Engineer: The target is a HEPN domain-containing protein from Oscillospiraceae: MGDSLRYKDWFEKAAHDLRGAEILMEHDGGNDLVAFHCQQAMEKMLKGWLLKTTGELLDGHSLVFLCRKATAAGAPLKGNLRDCAYVNQFYIETRYPSDSYMPVSEGEARDCMDAARKLMELLA

The starting design is a 64-residue minibinder: MKTRLERVREEIARYLAAGELPYPRIARDGEPVIVYPDGMSREYFEEQLEVFLDGLEMVRAEEQ

How does it sit?

Analyst: All structures and outcomes here are computed predictions, so real binding may differ. On the binder's first strand, Y23 and R25 reach target E93, and I26 makes a backbone hydrogen bond to target Q89. In the following loop, R28 pairs with target D83 and D111. The binder's second helix lies along the target's helices, setting M58 against target V64, C67, L81, C84 and A85.

Engineer: What happens with R28A+F52W, in the loop and second helix?

Analyst: Predicted affinity is far lower. Binder R28 has its salt bridges and rests against target Y86, while F52 only grazes target Q89. The mutant cannot be placed reliably. Lost loop packing or the bulkier tryptophan could be responsible, but the paired edits cannot be separated.

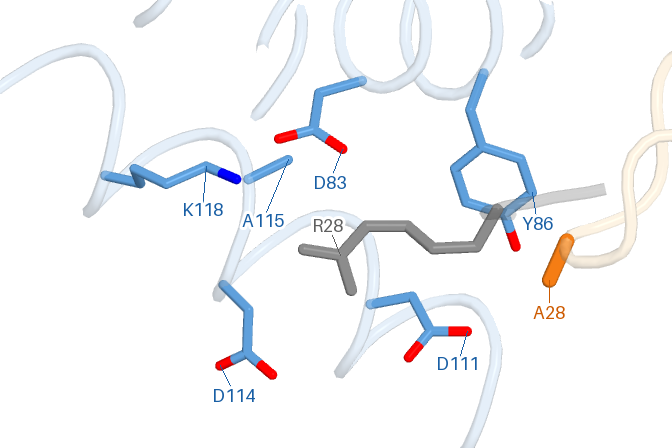
R28A near target D83, Y86 and D111, with the old side chain gray, the new one orange and target residues blue. The close-ups each come from a single predicted structure, whose polar contacts are dashed; the description keeps to bonds found in a majority of the models.

Engineer: And V59Q, on the second helix?

Analyst: It lowers predicted affinity. Valine lies against target R82, and with glutamine the binding arrangement becomes uncertain. A small nonpolar group may suit the arginine's hydrocarbon stem better than an amide does.

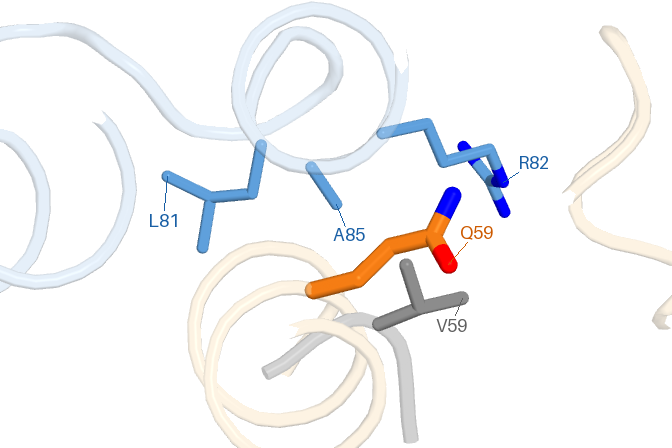
V59Q laid onto the earlier design's pose, beside target L81, R82 and A85.

Engineer: What about reversing a helix charge with E47R?

Analyst: Predicted affinity is about the same, so the starting design remains the reference. Glutamate pairs with target R95 and touches I92, whereas arginine just brushes target E93. Binder Y23 and R25 also lose their bonds to E93, suggesting that these polar links are dispensable or compensated.

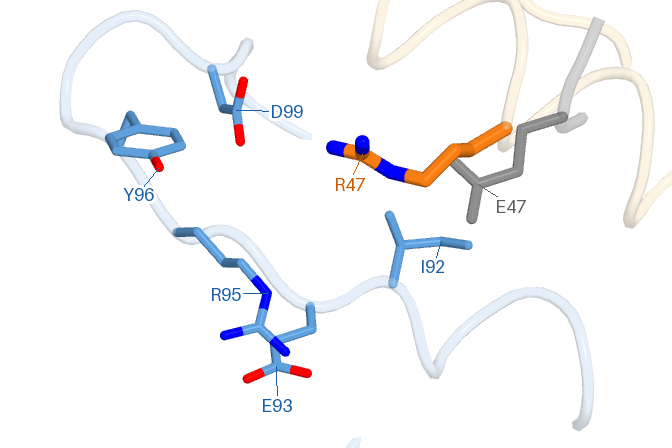
E47R with target I92, E93 and R95.

Engineer: How does V35Q fare, on the second strand?

Analyst: Predicted affinity is higher, and this mutant becomes the reference. Both side chains lean on target M102, while binder R25 loses its salt bridge to target E93. Glutamine might suit a partly exposed position, but the contacts don't explain the gain.

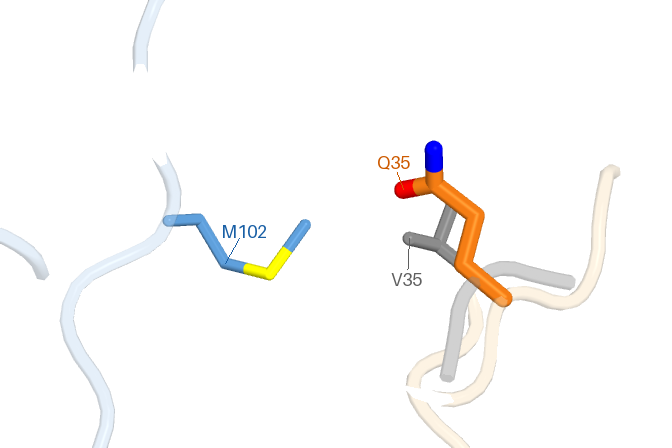
V35Q beside target M102.

Engineer: What does I26R do to the first strand?

Analyst: It brings a large drop in predicted affinity. The reference has a backbone hydrogen bond from here to target Q89, and the mutant has no dependable placement. Arginine could in principle keep that bond, so isoleucine's branched, strand-favoring shape may be what positions the backbone.

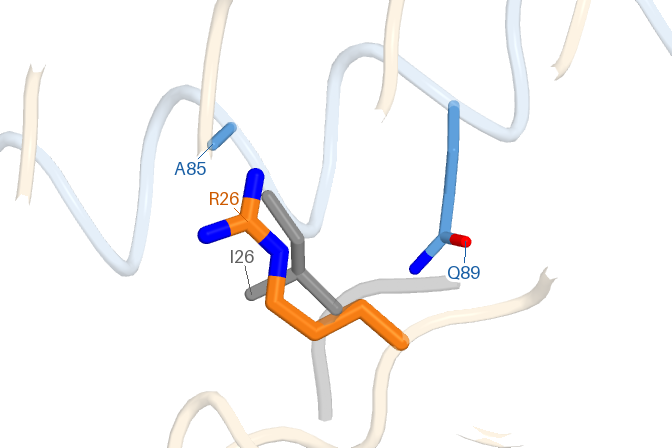
I26R with target A85 and Q89.

Engineer: And D29F, in the loop?

Analyst: Predicted affinity comes out lower. Aspartate only skims target R82 in this reference, and the mutant gains a backbone hydrogen bond there. However, binder D54 loses its bonds to target R68, and M58 loses contact with target A85. The aromatic ring may shift how the whole binder sits.

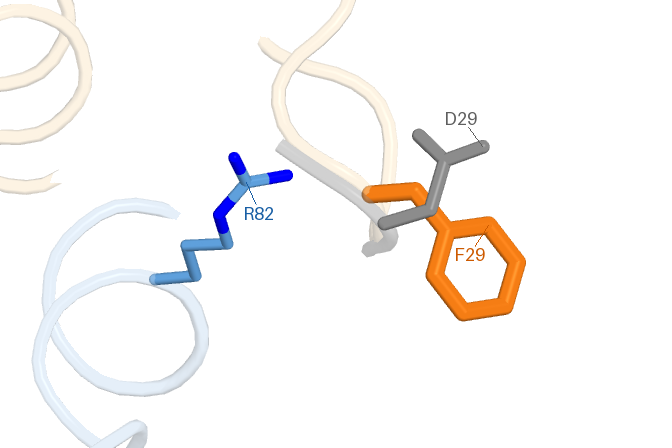
D29F beside target R82.

Engineer: What follows from R25E, on the first strand?

Analyst: Much lower predicted affinity. Arginine forms a salt bridge with target E108, and no convincing complex emerges with glutamate. Target E93 is also nearby, so the likely cause is repulsion from an acidic patch.

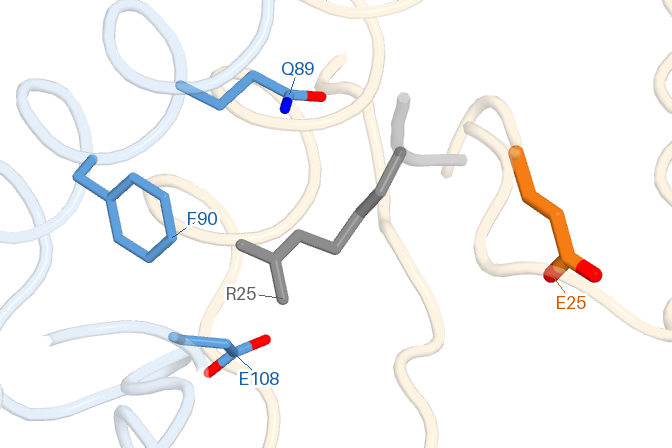
R25E laid onto the earlier design's pose, with target Q89, F90 and E108.

Engineer: How about E62A+E63D, at the end of the second helix?

Analyst: Predicted affinity rises, and both edits enter the reference. Binder E62 hydrogen-bonds to the backbone of target G79 and N80; alanine gives that up but still touches target L81. At binder position 63, a glancing contact with target R82 becomes a salt bridge. Binder S41 also gains a backbone hydrogen bond to target Y101. The shorter side chains may fit better together, though neither edit can be credited alone.

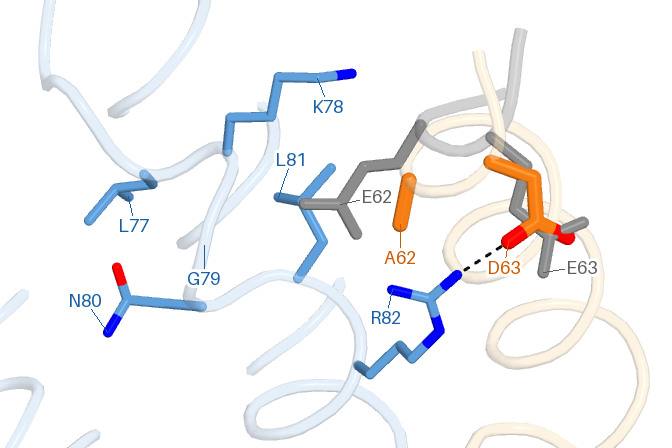
E62A+E63D with target G79, N80, L81 and R82.

Engineer: What about Y23E, on the first strand?

Analyst: Predicted affinity falls sharply. Tyrosine hydrogen-bonds to target E93 and rests on M102, while the mutant's position is unresolved. Glutamate removes the ring and brings a negative charge toward an acid, and either could hurt.

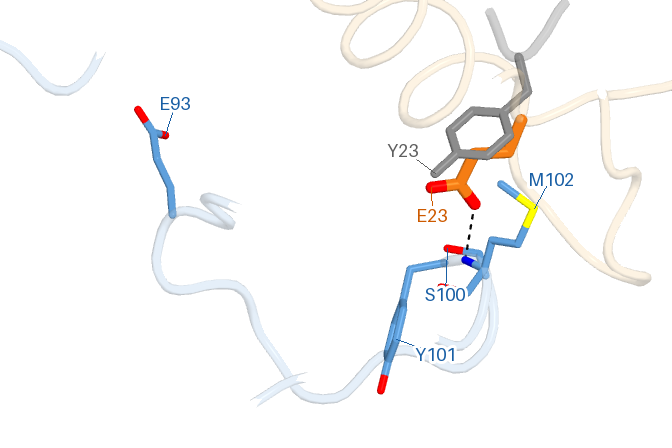
Y23E with target E93, Y101 and M102.

Engineer: And D54W, within the second helix?

Analyst: That mutant has far lower predicted affinity. Binder D54 has a backbone hydrogen bond to target R68, and its charge complements that arginine. With tryptophan there is no trustworthy pose, perhaps because the large ring crowds the target's helix.

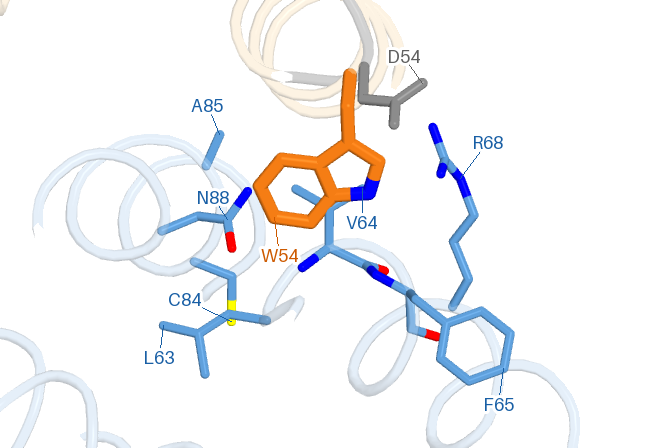
D54W laid onto the earlier design's pose, near target V64, R68 and N88.

Engineer: What does P37A do, in the loop after the second strand?

Analyst: It raises predicted affinity and is carried forward. Proline and alanine both contact target Y101, and binder V51 now also meets target N88. Freeing the backbone from proline's ring may let the neighboring helix settle differently.

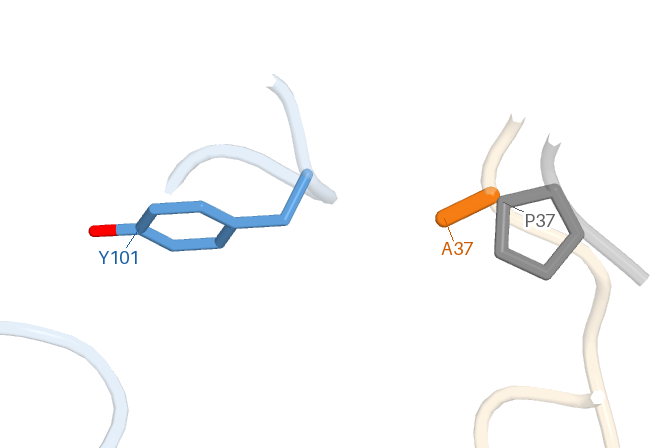
P37A beside target Y101.

Engineer: How does R28H compare?

Analyst: Predicted affinity is essentially unchanged, and the reference keeps arginine. Histidine gives up salt bridges to target D83, D111 and D114 but still lies against Y86 and D111. Binder R25 and D29 lose polar links too. Packing may therefore matter more than charge here, which fits the earlier alanine mutant, although that also carries F52W.

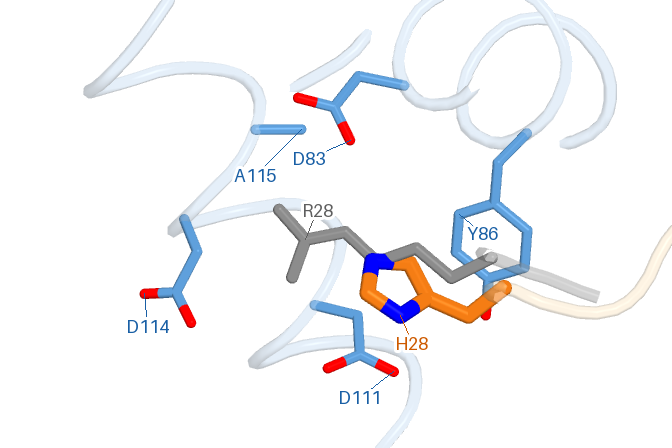
R28H with target D83, Y86, D111 and D114.

Engineer: What happens with M58A, on the second helix?

Analyst: Predicted affinity is much lower. Methionine spans target V64, C67, L81 and A85, while alanine reaches only V64 and L81. Contacts elsewhere shift in both directions, but the simplest reading is that a hydrophobic pocket is left underfilled.

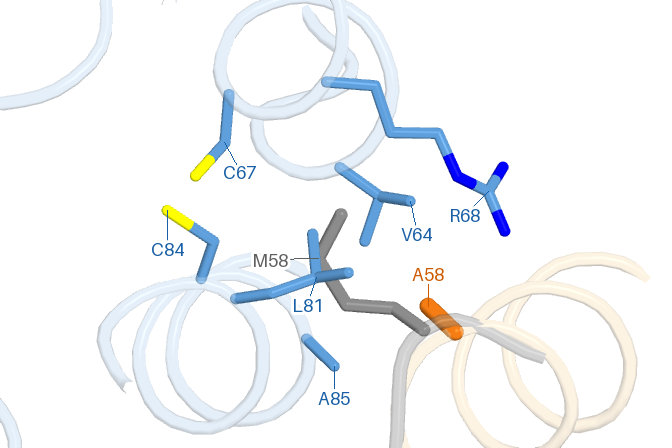
M58A among target V64, C67, L81 and A85.

Engineer: And I26P?

Analyst: The loss in predicted affinity is large. Isoleucine's backbone bonds to target Q89, whereas the mutant finds no well-defined pose. Proline lacks an amide hydrogen and tends to distort strands. Together with I26R, this suggests that the position depends on strand geometry.

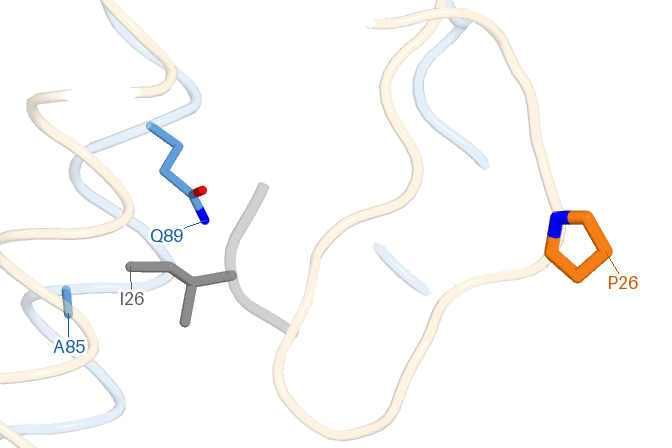
I26P laid onto the earlier design's pose, with target A85 and Q89.

Engineer: What about D29E?

Analyst: Predicted affinity drops steeply. The current reference has a backbone hydrogen bond from here to target R82, which glutamate hardly reaches. Binder R25 loses its bridge to target E93, and E47 its contact with target I92. Since D29F has the backbone bond and still fares worse, aspartate's short side chain may matter mainly for shaping the loop.

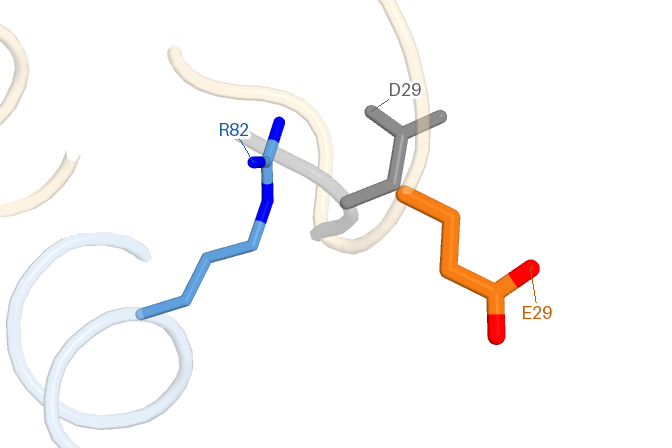
D29E beside target R82.

Engineer: How does P24L fare, on the first strand?

Analyst: Predicted affinity is higher, making this the reference. Neither residue touches the target consistently. Next door, binder R25 gains packing against target F90, while Y23 loses its hydrogen bond to target E93 and Q48 its contact with target I92. The benefit is probably indirect, perhaps from a more regular strand.

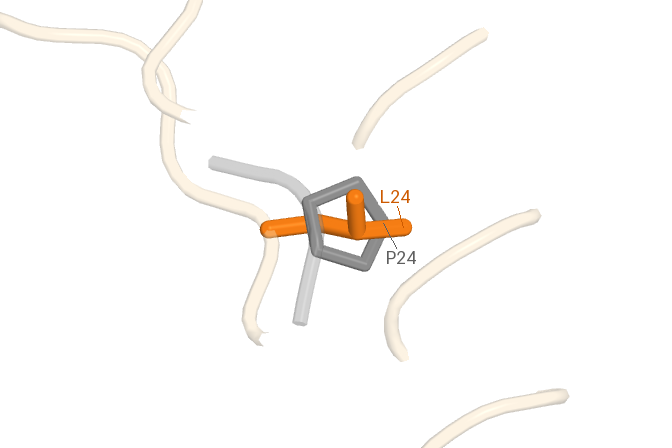
P24L, with no target residue close enough to be drawn.

Engineer: Which design is best overall?

Analyst: The one carrying P24L+V35Q+P37A+E62A+E63D, with a confidently modelled interface and far higher predicted affinity than the start: MKTRLERVREEIARYLAAGELPYLRIARDGEPVIQYADGMSREYFEEQLEVFLDGLEMVRAADQ

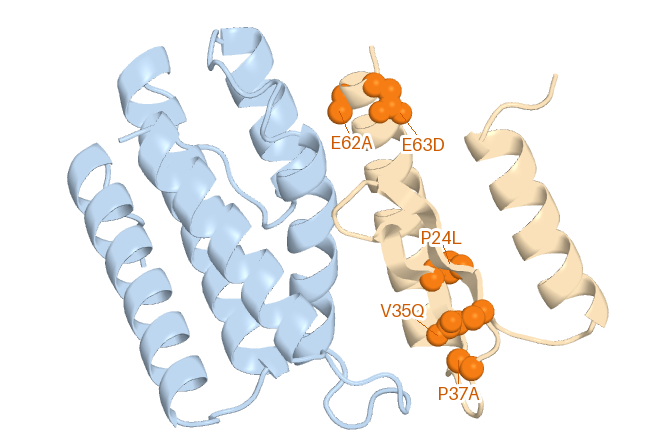
The final complex, with the target pale blue, the binder pale orange and side chains that differ from the start as orange spheres.

Engineer: What does this target want from a binder?

Analyst: The predictions favor a long hydrophobic side chain at binder position 58, filling the pocket around target V64 and L81, with compact, acidic D54 and nonpolar V59 nearby. On the binder's first strand, they favor aromatic Y23 against target M102, positive R25 facing the acidic patch, and branched I26 at target Q89. The loop does best with short D29 and a residue at 28 large enough to cover target Y86. Binder position 47 tolerates either charge.

They also favor leucine and alanine over proline at binder positions 24 and 37, glutamine at 35, and A62 together with D63 beside target L81 and R82. They argue against acids at binder positions 23 and 25, arginine or proline at 26, longer side chains at 29, a bulky ring at 54, and trimming 58 to alanine.